Designing an antibody Fv against a DUF2383 domain-containing protein

The starting design is an antibody Fv that sits across the helices of its target, a DUF2383 domain-containing protein from Bacillales.

Starting design: VH: QVQLVQSGAEVKKPGASVKVSCKASGYSFTGYKMHWVRQAPGQGLEWMGRINPYNGDTKYAPRLQDRVTMTRDTSTSTVYMELSSLRSEDTAVYYCAREYRTSPAYWGQGTTVTVSS VL: DVVMTQSPLSLPVTLGQPASISCKSSQSITVGDIYRRLNWFQQRPGQSPRRLIYEISKRDSGVPDRFSGSGSGTDFTLKISRVEAEDVGVYYCMQNLFPEPTFGQGTRLEIK

Target: MENEEDLQQFLQASIDHEEEMMRTYLIEAERIHRNDDLKLRLREFAEGNAKRSRQLIDEMNRMRDA

Here is the predicted structure of the unmutated complex.
Amino acid sequence: MENEEDLQQFLQASIDHEEEMMRTYLIEAERIHRNDDLKLRLREFAEGNAKRSRQLIDEMNRMRDA
Amino acid sequence: QVQLVQSGAEVKKPGASVKVSCKASGYSFTGYKMHWVRQAPGQGLEWMGRINPYNGDTKYAPRLQDRVTMTRDTSTSTVYMELSSLRSEDTAVYYCAREYRTSPAYWGQGTTVTVSS
Amino acid sequence: DVVMTQSPLSLPVTLGQPASISCKSSQSITVGDIYRRLNWFQQRPGQSPRRLIYEISKRDSGVPDRFSGSGSGTDFTLKISRVEAEDVGVYYCMQNLFPEPTFGQGTRLEIK
Repeated sequence: MENEEDLQQFLQASIDHEEEMMRTYLIEAERIHRNDDLKLRLREFAEGNAKRSRQLIDEMNRMRDA
Repeated sequence: QVQLVQSGAEVKKPGASVKVSCKASGYSFTGYKMHWVRQAPGQGLEWMGRINPYNGDTKYAPRLQDRVTMTRDTSTSTVYMELSSLRSEDTAVYYCAREYRTSPAYWGQGTTVTVSS
Repeated sequence: DVVMTQSPLSLPVTLGQPASISCKSSQSITVGDIYRRLNWFQQRPGQSPRRLIYEISKRDSGVPDRFSGSGSGTDFTLKISRVEAEDVGVYYCMQNLFPEPTFGQGTRLEIK
């Protein structure tokens, strides 16, 4: 993965994947009404996806700025 | 600087198709997703879809997915939006907009499409 | 679909006075402090939209500091500290967290 265009696409694909999982956990958490602990943990999983997605976005922005 | 120049105004009859072009310059064309957004007269903004010019991957608004096709030509740095089976409610200004920081940041000048019987 | 509701829809303001535009989403569109997929756009008469604010409160390059955004969860606000004549236009909020990005219906800012 040597050229900048392919590396940017790898980062974009990784971002898209993390966001899809984040949305999945958020959607499933909203369907839970009688298990507050699980509801909270799924939201925490979504926050984990959001954190990694932010890190990947920051990496892509650094590459674009270089 | 980022520039998006769209094709000219179109007048169409119901049932026809329209294909609007958006030529990009001033940046790495394949590095950023391109959105299409339309605005009916006196109305707000409606997201239509987006394309990843790197590989041609698309996502469309569910209400339009049966009638909209987005493509790109990397050799001319141009994105196309085609809307088929036109109806009078498709009368609108159509914008291309390049994504930056996760949403449409740089917009073309708009293309007026009028659908009239 | 996430519905974005703006108020007021029409906002007449005296030059030099503050303006405030509310945007409310039908469901939460923030993920902790990390994901903040709320944007503000300005459309001047006869022009294309221009992004002003991304991630709730971050101004795009070239946007004057009299524009500020705030909010969380479902409630968001765009403020203009002192309205100038060039600020006339329609302002839209937009969410881009959930599939099918959606815009608010717009707020028309006018000088009275």

Numbering runs sequentially along each chain, and binder residues are marked heavy or light. Heavy Thr30, Asn52 and Tyr54 hydrogen-bond to target Glu5, Gln9 and Asp6, respectively, while heavy Lys33 pairs with target Asp16. Light Val31, Ile34 and Tyr35 gather around target Ala50, and light Arg37 and Glu55 form salt bridges with target Glu19 and Arg54. None of these binders has been made or tested; all structures and binding effects are predictions.

1. Does changing heavy tyrosine 32 to leucine and heavy tyrosine 54 to tryptophan strengthen or weaken the predicted complex? It weakens it, so the start remains the working design. Heavy Tyr32 originally rests against target Arg64, and heavy Tyr54 hydrogen-bonds to target Asp6. The mutant cannot be placed reliably, so its contacts offer no explanation.

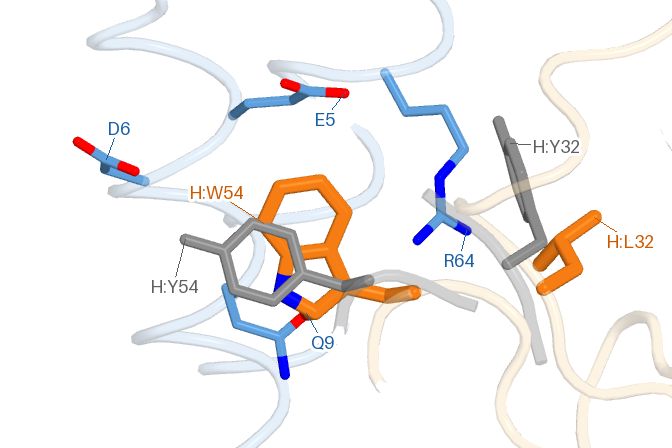
Heavy tyrosine 32 to leucine and tyrosine 54 to tryptophan, with old side chains gray, new ones orange, and target Glu5, Asp6, Gln9 and Arg64 blue. Dashes in these pictures mark polar contacts in a single prediction; the text goes by what most predictions agree on, which may be fewer bonds.

2. Is predicted binding worse or better with heavy tyrosine 54 to leucine, light valine 31 to leucine and light isoleucine 34 to tryptophan? Worse. Light Leu31 reaches target Leu26, and light Trp34 keeps its predecessor's neighbors. Heavy Leu54, however, has no hydroxyl for target Asp6, and heavy Thr30 and Asn52 also lose hydrogen bonds, which may outweigh any added packing.

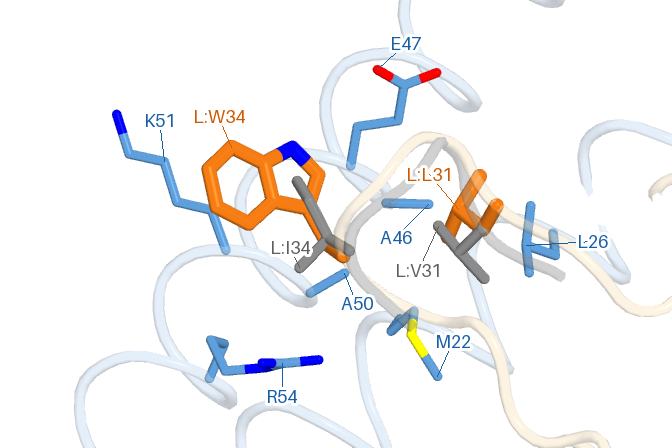
Light valine 31 to leucine and isoleucine 34 to tryptophan, with target Met22, Leu26, Ala50 and Arg54.

3. What verdict describes the predicted effect of heavy asparagine 55 to aspartate, light isoleucine 34 to tyrosine and light proline 99 to glutamine? Improvement, and this mutant becomes the working design. Light Gln99 trades proline's contact with target Arg23 for hydrogen bonds to target Asp16 and Glu19, while light Glu100 gains a salt bridge to that arginine. These polar pairings may explain the gain, since light Tyr34 keeps the same partners and heavy Asp55 has no stable contact.

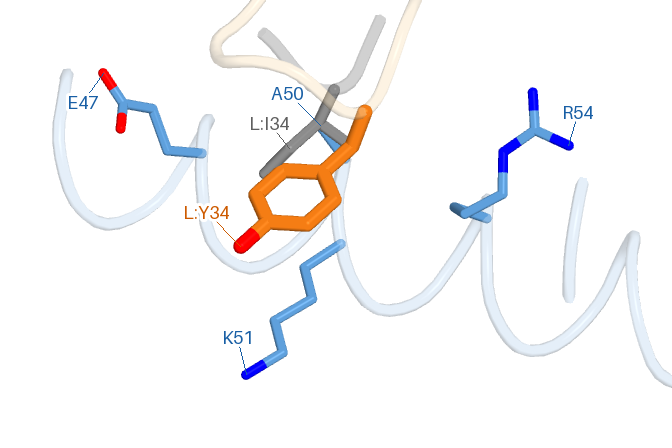
Light isoleucine 34 to tyrosine, with target Glu47, Ala50, Lys51 and Arg54.

4. What would you expect from light valine 31 to isoleucine and light proline 101 to glycine? Expect much stronger binding; both changes are carried forward. Light Ile31 keeps target Met22, Glu47 and Ala50 and adds Leu26, plausibly filling this largely nonpolar patch better. Light position 101 stays off the target, though glycine might help its loop settle, as light Phe98 and Gln99 gain packing.

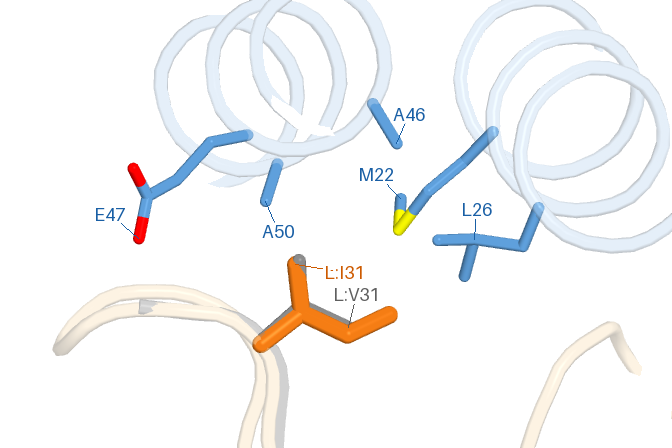
Light valine 31 to isoleucine, with target Met22, Leu26, Glu47 and Ala50.

5. Do light isoleucine 31 to tryptophan, tyrosine 34 to leucine and phenylalanine 98 to valine strengthen or weaken the modelled complex? They weaken it greatly. Bulky light Trp31 loses target Met22, and light Leu34 retains only target Lys51. Light Val98 merely grazes target Arg23, where phenylalanine also covers Glu19 and Met22. A poorer overall fit seems likely.

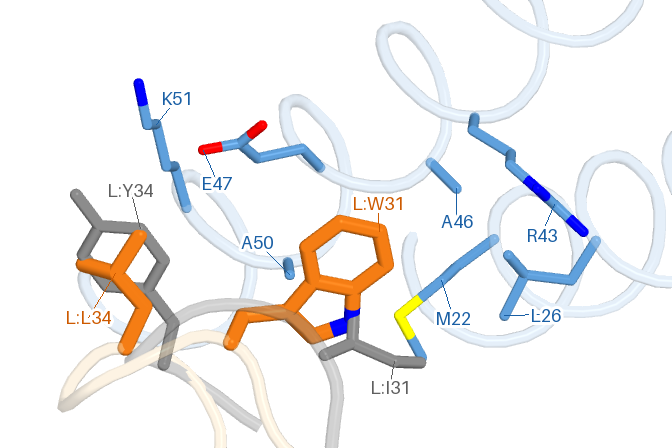
Light isoleucine 31 to tryptophan and tyrosine 34 to leucine, with target Met22, Leu26, Ala50 and Lys51.

6. Is computed binding worse or better with heavy lysine 33 to asparagine, heavy tyrosine 54 to alanine and light tyrosine 34 to tryptophan? Far worse. Neutral heavy Asn33 forfeits the salt bridge to target Asp16, and heavy Ala54 the hydrogen bond to target Asp6. Light Trp34 preserves the earlier contacts, so suspicion falls on the heavy changes.

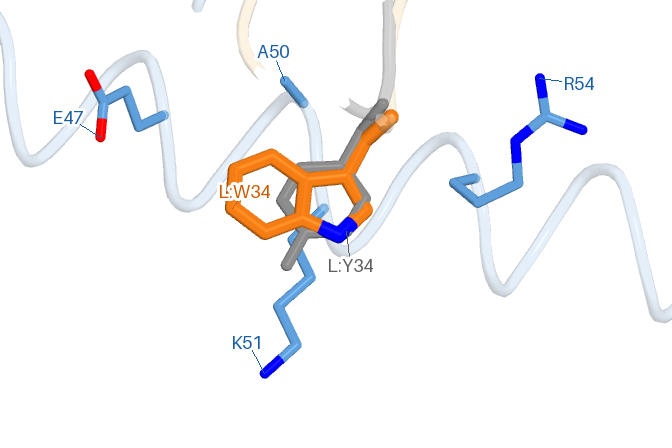
Light tyrosine 34 to tryptophan, with target Ala50, Lys51 and Arg54.

7. How would you sum up the predicted effect of heavy serine 28 to threonine and tyrosine 54 to leucine? A steep decline. Heavy Thr28 gives up only a faint touch on target Glu5. Heavy Leu54 again loses target Asp6, and the hydrogen bonds from heavy Thr30 and Asn52 again vanish, suggesting that tyrosine supports a local polar network.

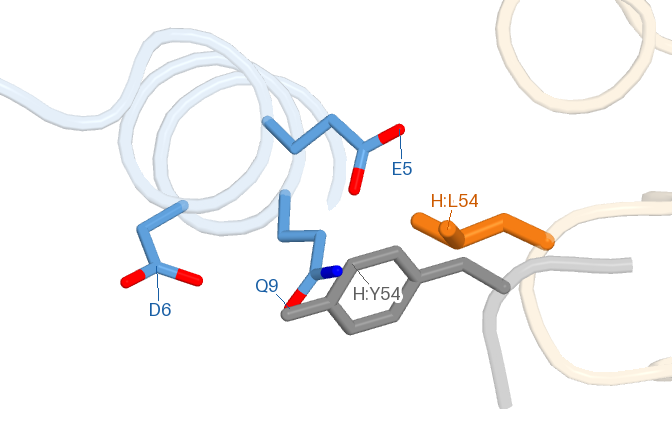
Heavy tyrosine 54 to leucine, with target Glu5, Asp6 and Gln9.

8. What would you expect from heavy tyrosine 54 to arginine, light glycine 32 to glutamate and light tyrosine 35 to arginine? Expect much weaker binding. Charged side chains replace a glycine with no stable contact and the rings that hydrogen-bond to target Asp6 and Glu19. No trustworthy arrangement emerges for the mutant, leaving the cause uncertain.

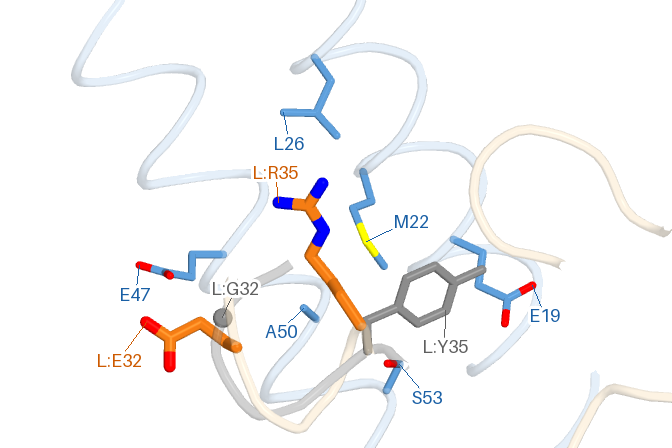
Light tyrosine 35 to arginine and glycine 32 to glutamate, overlaid on the working design's pose, with target Glu19, Met22 and Glu47.

9. Do heavy tyrosine 54 to serine and arginine 101 to tyrosine strengthen or weaken the predicted complex? They weaken it. Small heavy Ser54 loses target Asp6 and only skims Gln9. Heavy Tyr101 gains target Ile57 and a hydrogen bond to Asp58 but surrenders the salt bridge to Asp65. The gains apparently do not cover the losses.

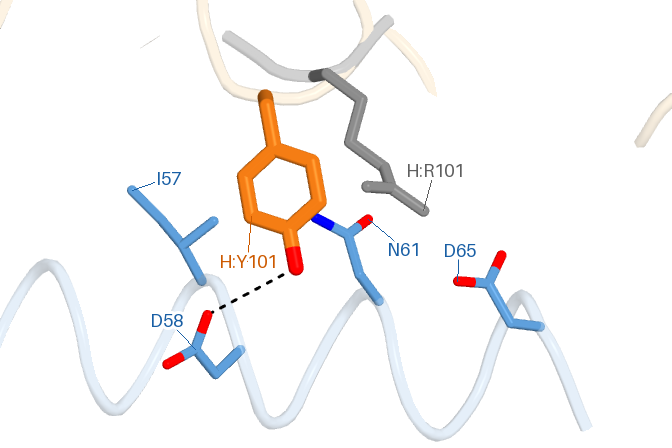
Heavy arginine 101 to tyrosine, with target Ile57, Asp58, Asn61 and Asp65.

10. Is modelled binding worse or better with heavy serine 28 to arginine, heavy tyrosine 32 to glutamate and light glutamate 55 to arginine? Much worse. Heavy Arg28 hydrogen-bonds to target Gln8, and heavy Glu32 pairs with target Arg64, although heavy Gly31 loses its backbone bond there. Light Arg55 replaces the salt bridge to target Arg54 with a probably repulsive meeting of positive charges.

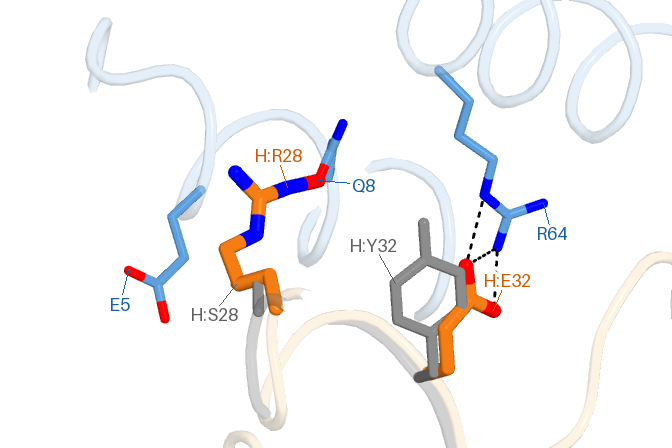
Heavy serine 28 to arginine and tyrosine 32 to glutamate, with target Glu5, Gln8 and Arg64.

11. What is predicted for binding with heavy tyrosine 54 to aspartate and aspartate 55 to proline? Decline. Heavy Asp54 hydrogen-bonds to target Gln9, but heavy Asn52 stops doing so, and the link to target Asp6 disappears. An acid may be unwelcome on this acidic stretch. Heavy position 55 only brushes target Gln9 either way.

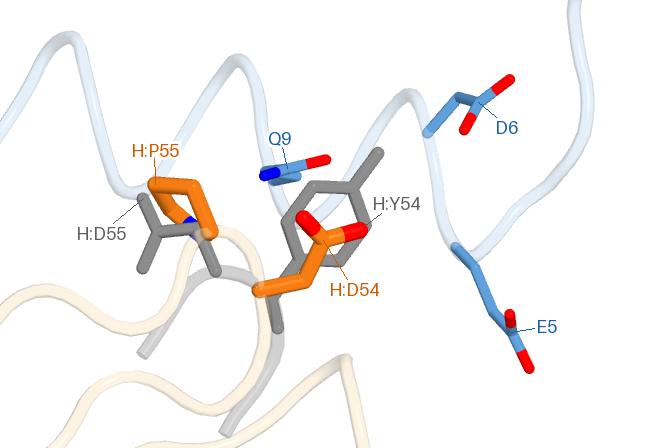
Heavy tyrosine 54 to aspartate and aspartate 55 to proline, with target Glu5, Asp6 and Gln9.

12. What would you expect from heavy tyrosine 32 to glutamate and light phenylalanine 98 to leucine? Expect far weaker binding. Heavy Glu32 again swaps ring packing on target Arg64 for a salt bridge, and heavy Gly31 again loses its backbone bond. Light Leu98 keeps phenylalanine's partners, perhaps covering them less fully. Either change could be responsible.

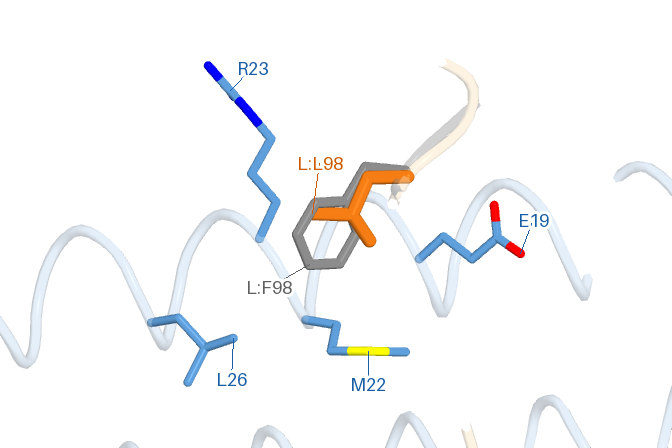
Light phenylalanine 98 to leucine, with target Glu19, Met22 and Arg23.

13. Do heavy aspartate 55 to arginine and light tyrosine 35 to histidine strengthen or weaken the computed complex? They weaken it. Heavy Arg55 finds no lasting partner. The shorter light His35 hydrogen-bonds to target Ser53 and the Ala50 backbone but leaves Glu19 and Met22, which may be the more valuable partners.

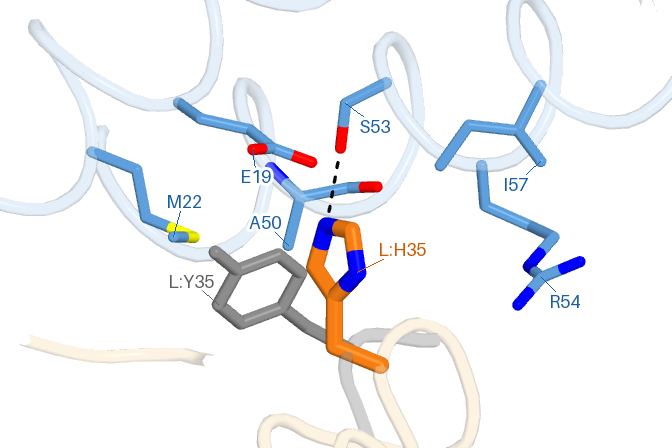
Light tyrosine 35 to histidine, with target Glu19, Met22, Ala50 and Ser53.

14. Is predicted binding worse or better with light isoleucine 29 to leucine and tyrosine 34 to glutamate? Better, and both join the working design. Light Glu34 leaves target Ala50 but still lies against Lys51 and Arg54, keeping the backbone hydrogen bond to the latter. Its negative charge plausibly suits these basic neighbors, although no salt bridge appears. Light position 29 remains off the interface but could help indirectly.

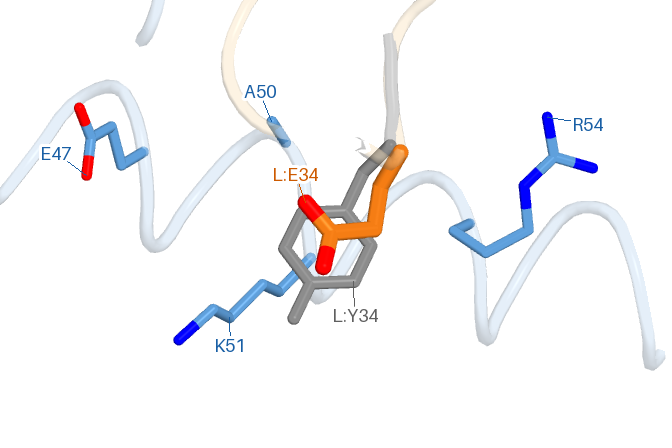
Light tyrosine 34 to glutamate, with target Ala50, Lys51 and Arg54.

15. What verdict describes the predicted effect of heavy lysine 33 to tyrosine, heavy tyrosine 100 to asparagine and light glutamate 34 to isoleucine? Decline. Heavy Tyr33 reduces the salt bridge with target Asp16 to a hydrogen bond, and heavy Asn100 loses target Asp65. Light Ile34 regains target Ala50 but drops the backbone bond to Arg54. The extra packing seems not to repay the polar losses.

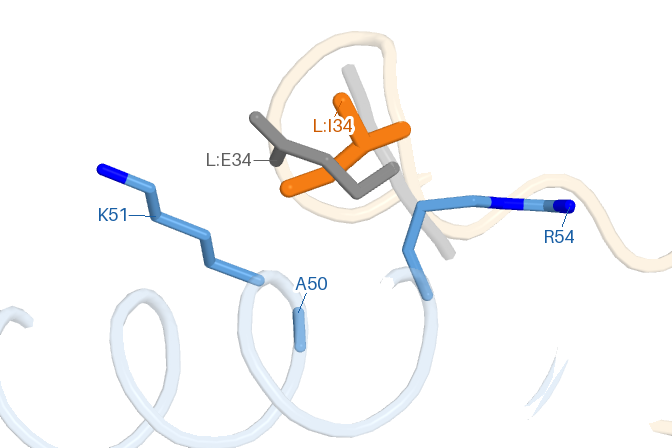
Light glutamate 34 to isoleucine, with target Ala50, Lys51 and Arg54.

The best design is mutant 14, predicted to bind far better than the start, with a confidently modelled interface. It carries heavy Asp55 and light Leu29, Ile31, Glu34, Gln99 and Gly101.

Final design: VH: QVQLVQSGAEVKKPGASVKVSCKASGYSFTGYKMHWVRQAPGQGLEWMGRINPYDGDTKYAPRLQDRVTMTRDTSTSTVYMELSSLRSEDTAVYYCAREYRTSPAYWGQGTTVTVSS VL: DVVMTQSPLSLPVTLGQPASISCKSSQSLTIGDEYRRLNWFQQRPGQSPRRLIYEISKRDSGVPDRFSGSGSGTDFTLKISRVEAEDVGVYYCMQNLFQEGTFGQGTRLEIK

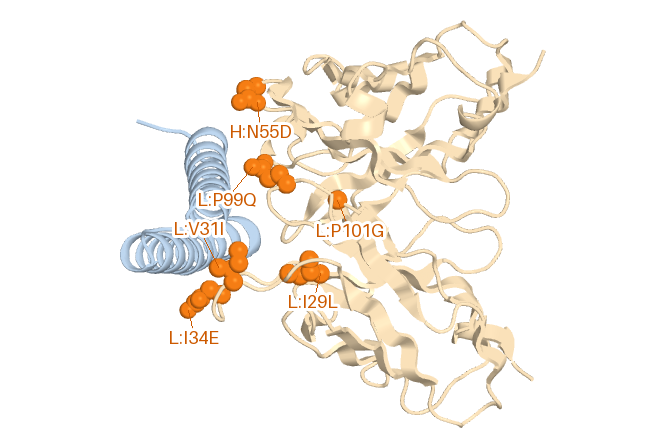
The final complex, with the target pale blue, the binder pale orange and side chains that differ from the start as orange spheres.

What does this target want? Because the changes come in groups, each preference is an inference. On the light chain, the predictions favor a medium aliphatic side chain at 31 for target Met22 and Leu26, aromatic Tyr35 and Phe98 over target Glu19 and Met22, polar Gln99 near target Asp16, and acids at 34 and 55 beside target Arg54. On the heavy chain, they favor Tyr54 for target Asp6 and Gln9, Tyr32 against target Arg64, and positive charges at 33 and 101 for target Asp16 and Asp65. They disfavor replacing heavy Tyr54, placing a positive charge at light 55, and trading an established aromatic contact for a new salt bridge.